Q: The target is adenosylcobinamide kinase from Bacillota, possibly a single domain of it: MVLVIGGTGSGKLDYVKSLGYSQEEIADGLIDGRSVVYHLQNIVFDDPDRAPELLDVLLEKEVVVCDEVGSGIIPLSARERQAREATGRLCIQLAKHASRVVRLVCGIPTVIKG

The starting antibody Fv, with each chain numbered sequentially, is: VH: QVQLVQSGAEVKKPGSSVKVSCKASGGTLSSVPTSWVRQAPGQGLEWMGWIIIKRGKTNYAQKFQGRVIITADESSNTAYMELNSLKSEDTAVYYCAKKGTSSEVDSSLDYKSLYAIWGQGTMVTVSS VL: DIVLTQTPLSLPVSLGDQASISCRSSQSLDKGGVLSFLHWYLQKPGQSPKLLIYKASNRASGVPDRFSGSGSGTDFTLKISRVEAEDLGVYFCSQLDVSNILTFGAGTKLELK

Modelled complex:
Amino acid sequence: MVLVIGGTGSGKLDYVKSLGYSQEEIADGLIDGRSVVYHLQNIVFDDPDRAPELLDVLLEKEVVVCDEVGSGIIPLSARERQAREATGRLCIQLAKHASRVVRLVCGIPTVIKG
Amino acid sequence: QVQLVQSGAEVKKPGSSVKVSCKASGGTLSSVPTSWVRQAPGQGLEWMGWIIIKRGKTNYAQKFQGRVIITADESSNTAYMELNSLKSEDTAVYYCAKKGTSSEVDSSLDYKSLYAIWGQGTMVTVSS
Amino acid sequence: DIVLTQTPLSLPVSLGDQASISCRSSQSLDKGGVLSFLHWYLQKPGQSPKLLIYKASNRASGVPDRFSGSGSGTDFTLKISRVEAEDLGVYFCSQLDVSNILTFGAGTKLELK
């Protein structure tokens, strides 16, 4: 499994497509039989308490794409803070098991693991 | 317009093997799962396994693990299912089925992620 | 592993009758952000299965509106408001999981009395 992280609008989807994944292979905001999970942070936001339960199924995916949890100073609701923390914890576990971790900054991919 | 055309009926002896082909026309097998499903006479449908050609990946039902081999030839747009050590219980119609791609179906993205495209079936009879 | 239980296994009808077929899943198909979906196929005699209803309630292309699906979680129902001769055959409920594995119920044979 390859973990792709970066800020909103950092070019993550274009990067995944450059790896040869077509649109029909990408599940956006849900987890089903498709090989690529996109917008993982949105899935976690829907039910942050159950985010750890996603780990085993996500590790079977080819690519998992998630917004990087930033250190921004913008105030967050309690729900948003919970979801941000749950996403961060899940991504730590994903990165431990991933064969590769790629970070996008301004459309520039950097391999940070693998 | 997308069609899956399977090879013809076969009669086999116990202990032998069969290899059934499934050729796609008007669409592609490459990036989506192609599954094999069988149906014994008067019985229900039984999933055997799938292949994703582009990923070089297969998945087999536990019941058939060690007896079934699913392969494909991307250049001919054809999937194959080989079943070894045939028994009389393996007498069945064997179907291939595939998920749609964005260019192969007019419906929503959800519909494209389903096994909506089926071959005509291949009767395999195992008898002494 | 998911087990799909269909009832009844045989459903004798007269043309024009309402028909109802049940499918029960051994586990909920909605598990915390991981969705698997129940589908219905119709297999007419001598034909391959055809997708009839997807995601519990959506009719596939070309399926008449006399077919409706409902249900969620573990309990799902297919209804035919007025059975026609072309509706005869075997109905299978099916689950497609996150590993692209198809699971089928045993089938319900819709046949004339």
């Amino acid at each position: 499994m390859v973990l792709v992280i970066g800020g909103t609008g950092s070019g993550k989807l274009d990067y995944v497509k450059s790896l040869g994944y077509s649109q029909e292979e990408i599940a956006d905001g849900l987890i089903d039989g498709r090989s690529v999970v996109y917008h993982l942070q949105n899935i976690v936001f829907d039910d942050p308490d159950r985010a750890p339960e996603l780990l085993d199924v996500l590790l079977e995916k080819e690519v998992v794409v998630c917004d990087e949890v930033g250190s921004g100073i913008i105030p967050l609701s309690a729900r948003e803070r919970q979801a941000r923390e749950a996403t961060g914890r899940l991504c730590i576990q994903l990165a431990k098991h991933a064969s590769r971790v790629v970070r996008l900054v301004c459309g520039i991919p950097t391999v940070i693991k693998g | 317009q997308v069609q899956l055309v399977q090879s013809g009926a076969e009669v086999k002896k116990p202990g032998s093997s069969v290899k059934v082909s499934c050729k796609a026309s008007g669409g592609t097998l490459s990036s989506v799962p192609t599954s094999w499903v069988r149906q014994a006479p008067g019985q229900g449908l039984e999933w055997m396994g799938w292949i994703i050609i582009k990923r070089g990946k297969t998945n087999y039902a536990q019941k058939f693990q060690g007896r079934v081999i699913i392969t494909a030839d991307e250049s001919s747009n054809t999937a194959y299912m080989e079943l070894n050590s045939l028994k009389s219980e393996d007498t069945a119609v064997y179907y291939c089925a595939k998920k749609g791609t964005s260019s192969e179906v007019d419906s929503s993205l959800d519909y494209k992620s389903l096994y909506a495209i089926w071959g005509q079936g291949t009767m395999v009879t195992v008898s002494s | 592993d998911i087990v799909l239980t269909q009832t009844p296994l045989s459903l004798p009808v007269s043309l024009g009758d309402q028909a109802s077929i049940s499918c029960r899943s051994s586990q909920s198909l909605d598990k915390g952000g991981v969705l698997s979906f129940l589908h219905w196929y119709l297999q007419k005699p001598g034909q391959s299965p055809k997708l009839l209803i997807y995601k519990a309630s959506n009719r596939a292309s070309g399926v008449p509106d006399r077919f409706s699906g409902s249900g969620s979680g573990t309990d799902f129902t297919l209804k035919i408001s007025r059975v026609e001769a072309e509706d005869l055959g075997v109905y299978f409920c099916s689950q497609l999981d996150v590993s692209n594995i198809l699971t089928f119920g045993a089938g319900t044979k819709l046949e004339l009395k």

A: Every structure and every effect on binding described here is computed, not measured.

Q: The first round combines heavy V32P, heavy L109F and light G33D. How does it compare with the starting design?

A: It ranks far lower, and no reliable binding pose emerges. Beforehand, heavy V32 in CDR-H1 grazes target E24, heavy L109 in CDR-H3 grazes target R34, and light G33 in CDR-L1 lies near target I31 and I43. Proline restricts a backbone and aspartate brings charge toward hydrophobic side chains, but the three effects cannot be separated.

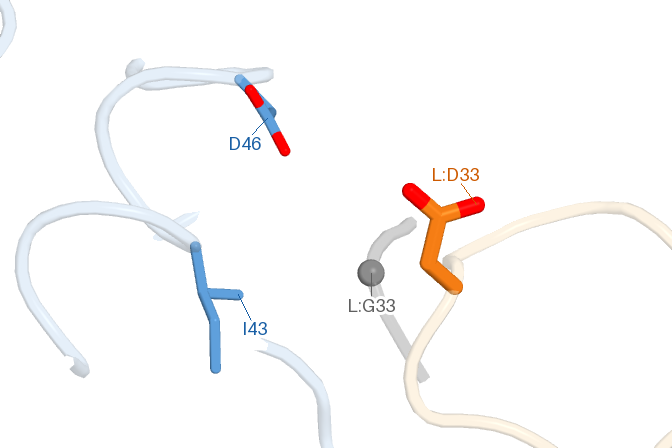
Light G33D near target I43 and D46, overlaid on the earlier pose, with the old side chain gray, the new one orange and target residues blue. The close-ups each come from a single predicted structure, whose polar contacts are dashed; the text counts only contacts that most of the models share.

Q: What does light N100Y do alone?

A: The modelled interface deteriorates sharply, leaving the antibody without a dependable placement. Light N100, in CDR-L3, rests against target G33 and hydrogen-bonds to its backbone. A compact amide suits a close approach to a glycine in a loop, whereas tyrosine is probably too bulky to reproduce that geometry.

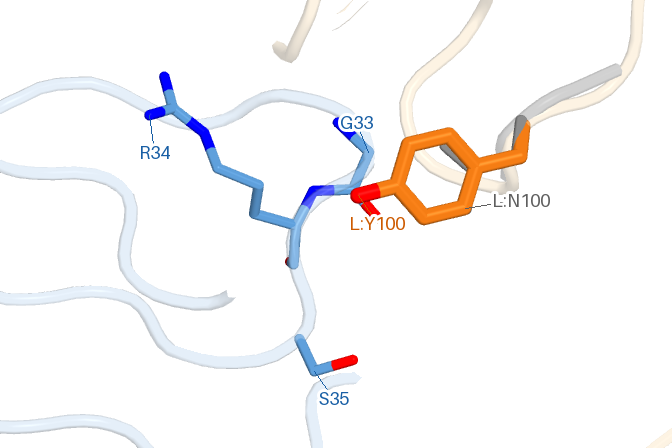
Light N100Y with target G33, R34 and S35, overlaid on the earlier pose.

Q: How about heavy E104D with light D30Q and light A60F?

A: Predicted affinity decreases greatly, and the pose becomes uncertain. These positions lie in CDR-H3, CDR-L1 and CDR-L2 respectively, and none has a consistent contact with the target beforehand. The contacts therefore do not explain the loss, though a change in loop shape is possible.

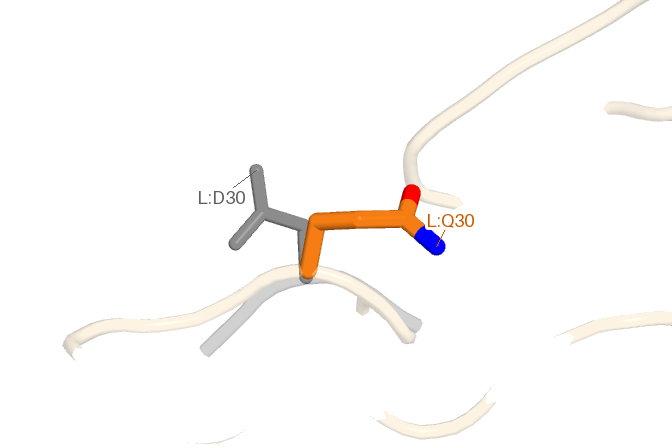
Light D30Q, with no target residue close enough to draw.

Q: The next round makes light K31E, V34S and N100T. What follows?

A: It scores far below the starting design, with no trustworthy pose. In CDR-L1, light K31 only brushes target R50, while light V34 leans on target I31. Serine gives up much of that hydrophobic surface, and threonine may be too short for the hydrogen bond between light N100 and target G33. Either could contribute.

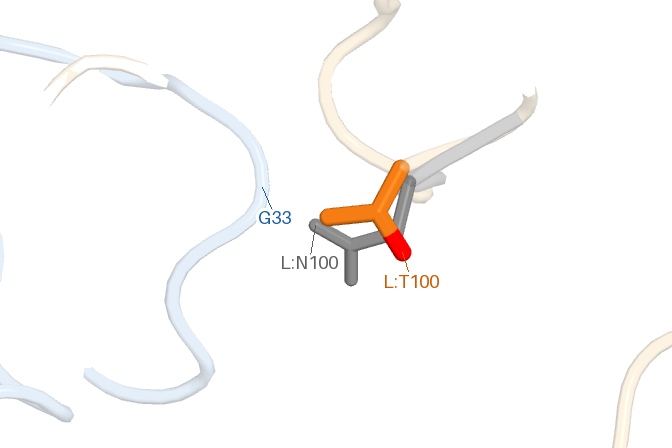
Light N100T beside target G33, overlaid on the earlier pose.

Q: What happens with heavy R55D?

A: This edit is predicted to diminish binding severely, and the complex cannot be placed with confidence. Heavy R55, in CDR-H2, lies against target Y21 and forms salt bridges with target E25 and E62. Aspartate is shorter and oppositely charged, so it likely replaces attraction to those glutamates with repulsion.

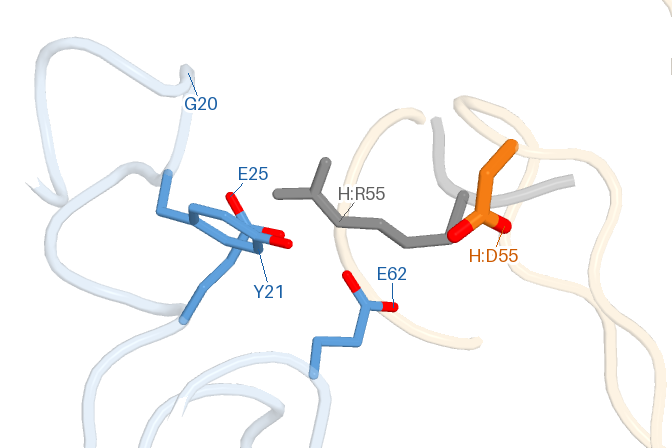
Heavy R55D with target G20, Y21, E25 and E62, overlaid on the earlier pose.

Q: And heavy K54R and R55K, together with light L35R?

A: The variant ranks lower. Heavy K54 originally makes a salt bridge with target E25 and a hydrogen bond to the backbone of target G20, while arginine there holds no lasting contact. Heavy K55 keeps the bridges to target E25 and E62 and gains a hydrogen bond to target S35, but loses the packing against Y21.

In CDR-L1, light L35 skims target I31 and D32, and its replacement forms a backbone-to-backbone hydrogen bond with I31. The gains apparently fail to cover the losses, suggesting that side-chain shape matters in CDR-H2 as well as charge.

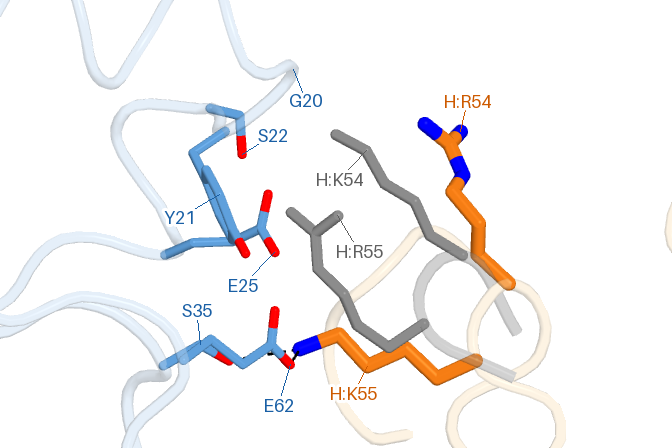
Heavy R55K and K54R with target G20, Y21, S22, E25, S35 and E62.

Q: Suppose heavy K54R and R55K are paired with light N100L instead.

A: The modelled interface deteriorates greatly, and no convincing pose remains. Leucine is close to asparagine in size, but its side chain cannot hydrogen-bond to target G33. That may compound the disturbance around target E25, although this round also lacks light L35R, so the comparison with the previous one is not clean.

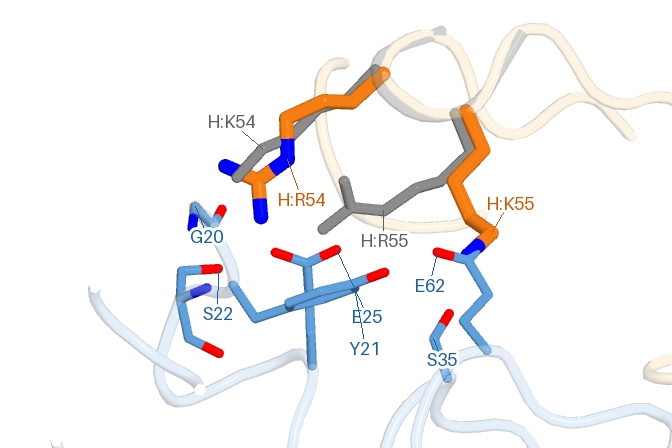
Heavy R55K and K54R with target G20, Y21, S22, E25, S35 and E62, overlaid on the earlier pose.

Q: What does light S99K do?

A: Predicted affinity increases, and this variant becomes the current lead. Serine at this CDR-L3 position makes no regular contact, whereas the longer lysine just reaches target E60, on a helix. A positive charge near that glutamate plausibly helps, but the touch is faint and no salt bridge is established.

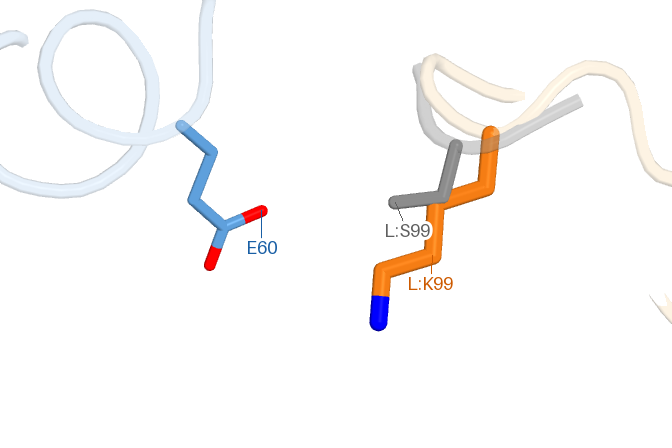
Light S99K near target E60.

Q: With light K99 in place, what comes of heavy S31R, light V98R and light N100L?

A: The combination scores far below the current lead and has no credible pose. Heavy S31, in CDR-H1, had hydrogen-bonded to target E24 and nestled against E25. Light V98, in CDR-L3, had rested on target D32 and V57. Arginine might seem suited to these acidic neighbors, but it may not fit where small residues sit so close. The light N100 side-chain amide is removed too, so no single edit can be blamed.

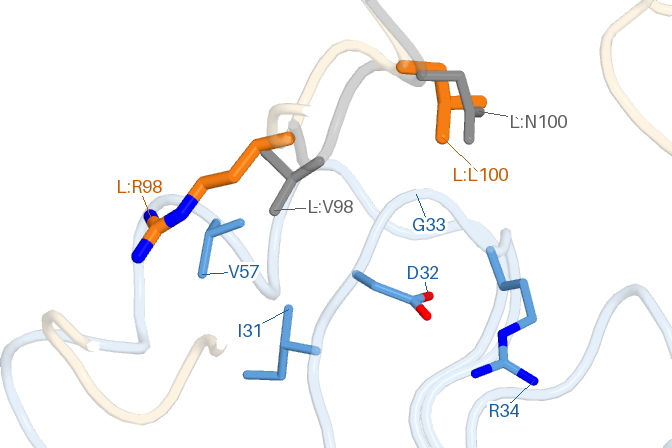
Light V98R and N100L with target I31, D32, G33, R34 and V57, overlaid on the earlier pose.

Q: How does heavy S113N fare?

A: It is predicted to boost binding and is carried forward into the current lead. Serine at this CDR-H3 position makes only glancing contact with target D32 and R34. Asparagine hydrogen-bonds to D32 and settles against R34, so its extra reach seems to engage this polar loop more fully.

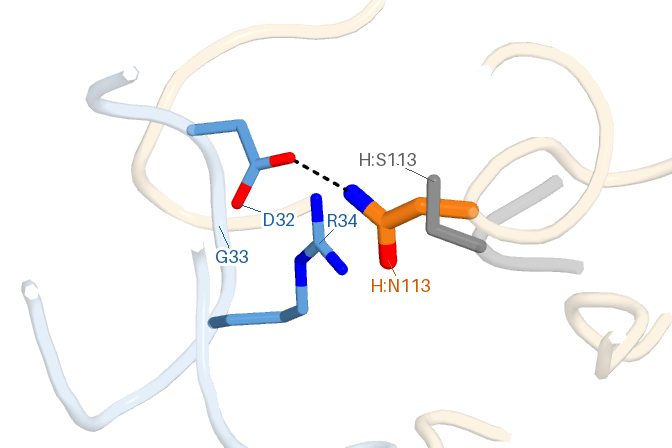
Heavy S113N with target D32, G33 and R34.

Q: Next come heavy N113D, light V34I and light L96V. What is the result?

A: The modelled interface improves, and all three edits join the current lead. Light V34 had contacted only target I31, while isoleucine also reaches L54 and V57 on the neighboring helix. Covering more of this hydrophobic patch is a plausible source of the gain, though that edit is not isolated.

Heavy D113 lies against target D32 and R34, but loses the hydrogen bond and puts a negative charge near D32, which positive R34 may partly offset. Light 96, in CDR-L3, has no persistent target contact as either leucine or valine.

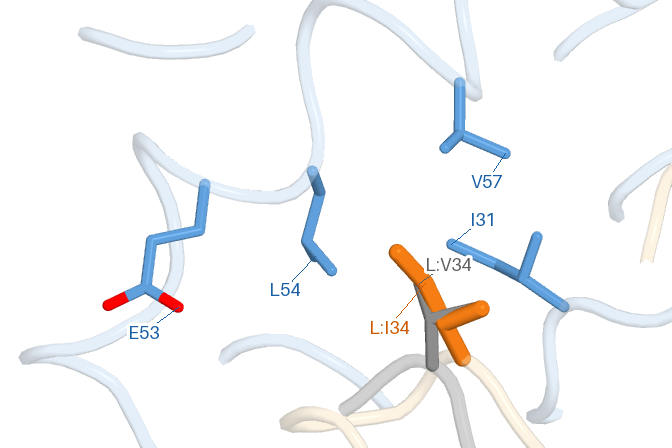
Light V34I with target I31, E53, L54 and V57.

Q: What about light A60F on its own?

A: Predicted affinity is essentially unchanged, so the current lead keeps alanine. Neither side chain engages the target. Elsewhere, heavy Y111 gains a hydrogen bond to target D32, while heavy R55 loses one it makes in the current lead to the backbone of target G20. This tolerance hints that the other edits drove the third round's loss, although the background now differs.

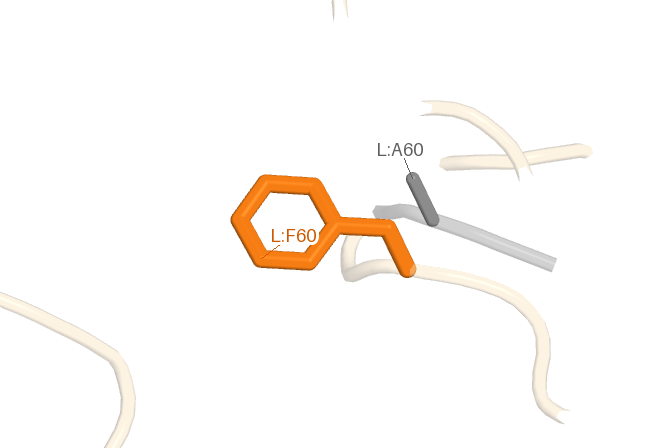
Light A60F, with no target residue within drawing range.

Q: What if heavy D113N is combined with light K31E and light D97N?

A: That design ranks lower than the current lead. Heavy N113 recovers the hydrogen bond to target D32 but no longer packs against R34. Light K31 had brushed target R50 and L54, and glutamate keeps only the faint R50 contact. Light 97, in CDR-L3, grazes target G33 either way. The cause is unresolved, but removing a like-charge pairing and offering target R50 an opposite charge do not add up to a gain here.

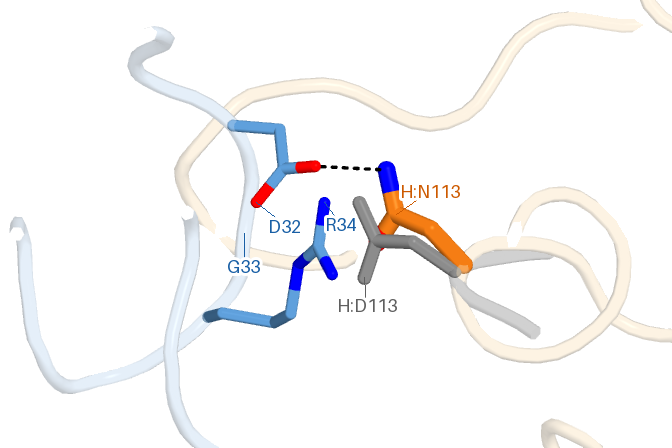
Heavy D113N with target D32, G33 and R34.

Q: And heavy D113Q alone?

A: It scores about level with the current lead, which retains aspartate. Glutamine stays against target D32 without the charge repulsion, but gives up R34, while heavy K54 gains packing against target E25. These changes may balance, and they suggest that a negative charge is not essential at heavy 113.

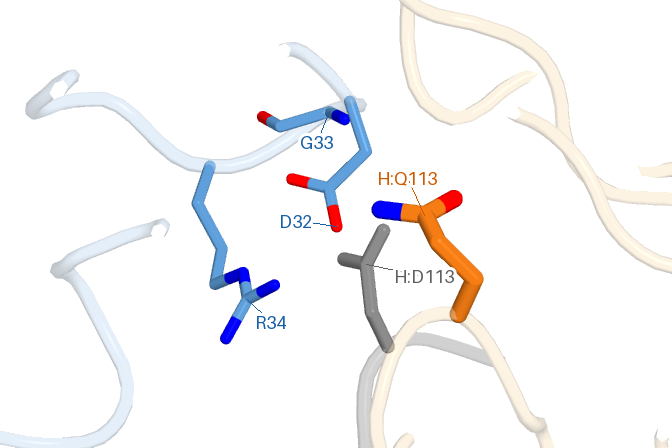
Heavy D113Q with target D32, G33 and R34.

Q: How do heavy R55N, heavy L109D and light F37D perform together?

A: They are predicted to diminish binding drastically, with no well-defined pose. Neutral asparagine cannot replace the salt bridges from heavy R55 to target E25 and E62, echoing the loss with aspartate there. Heavy L109 has no stable contact in the current lead, and light F37, in CDR-L1, only skims target L30. The arginine is the likeliest explanation, though the two added negative charges could also matter.

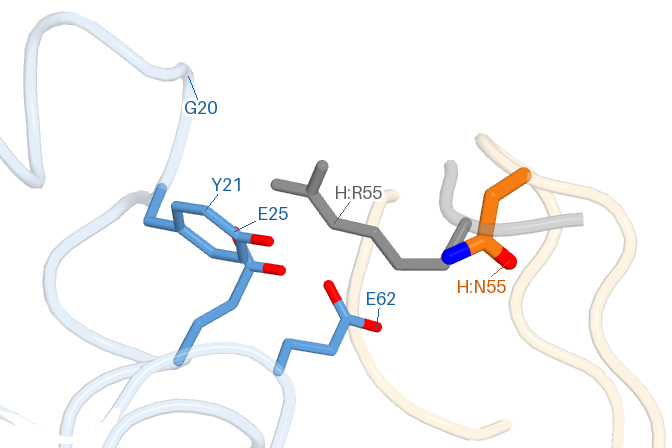
Heavy R55N with target G20, Y21, E25 and E62, overlaid on the earlier pose.

Q: What does heavy L109S do?

A: The ranking holds about steady, and the edit is not kept. Neither leucine nor serine maintains contact with the target, so this position appears not to need a large hydrophobic side chain.

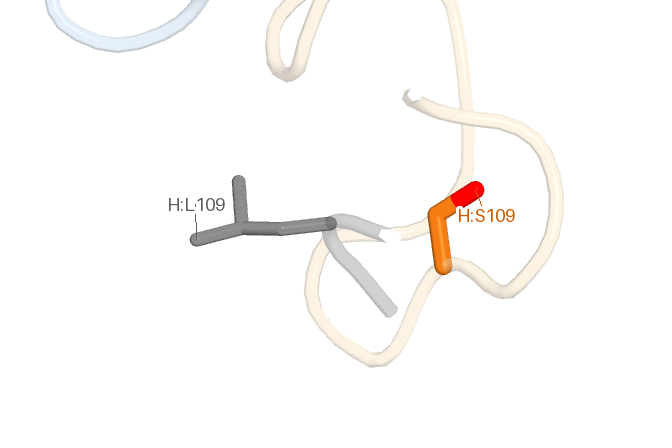
Heavy L109S, with the old binder overlaid on the new pose and no target residue close enough to draw.

Q: Which design comes out best overall?

A: It is the one carrying heavy S113D and light V34I, L96V and S99K. It ranks far higher than the starting design, and its predicted interface is moderately confident. Its sequence is: VH: QVQLVQSGAEVKKPGSSVKVSCKASGGTLSSVPTSWVRQAPGQGLEWMGWIIIKRGKTNYAQKFQGRVIITADESSNTAYMELNSLKSEDTAVYYCAKKGTSSEVDSSLDYKDLYAIWGQGTMVTVSS VL: DIVLTQTPLSLPVSLGDQASISCRSSQSLDKGGILSFLHWYLQKPGQSPKLLIYKASNRASGVPDRFSGSGSGTDFTLKISRVEAEDLGVYFCSQVDVKNILTFGAGTKLELK

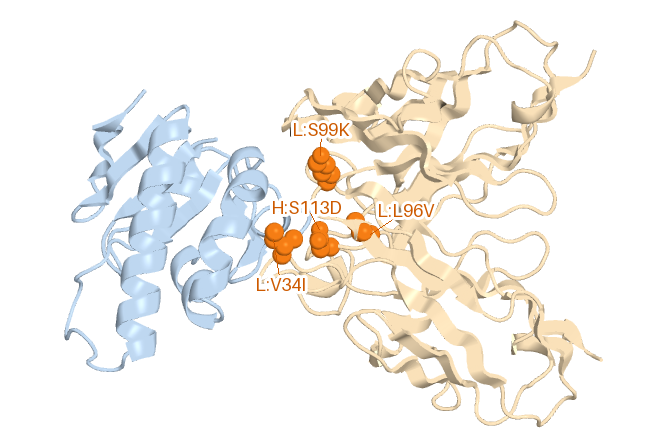
The whole final complex, with the target pale blue, the binder pale orange and side chains that differ from the start as orange spheres.

Q: What does this target want from a binder?

A: The predictions favor positive side chains facing target E25 and E62, supplied by heavy K54, R55 and K57, with arginine at heavy 55 also lying against target Y21. Beside them, heavy S31, V32 and T101 fit closely around target E24.

On the light chain, they favor hydrophobic cover for target L30, I31, L54 and V57 from light I34, L35 and V98, while light G33 and L35 make backbone hydrogen bonds with target I31. The target loop from D32 to R34 suits polar partners: asparagine at light 100, and aspartate or glutamine at heavy 113. Lysine at light 99, near target E60, also helps.

The clearest things to avoid are a negative charge at heavy 55 and a bulky ring at light 100. Every variant that replaces either residue ranks lower, although most carry other edits. Combined edits also argue, less firmly, against arginine at heavy 31 or light 98 and serine at light 34.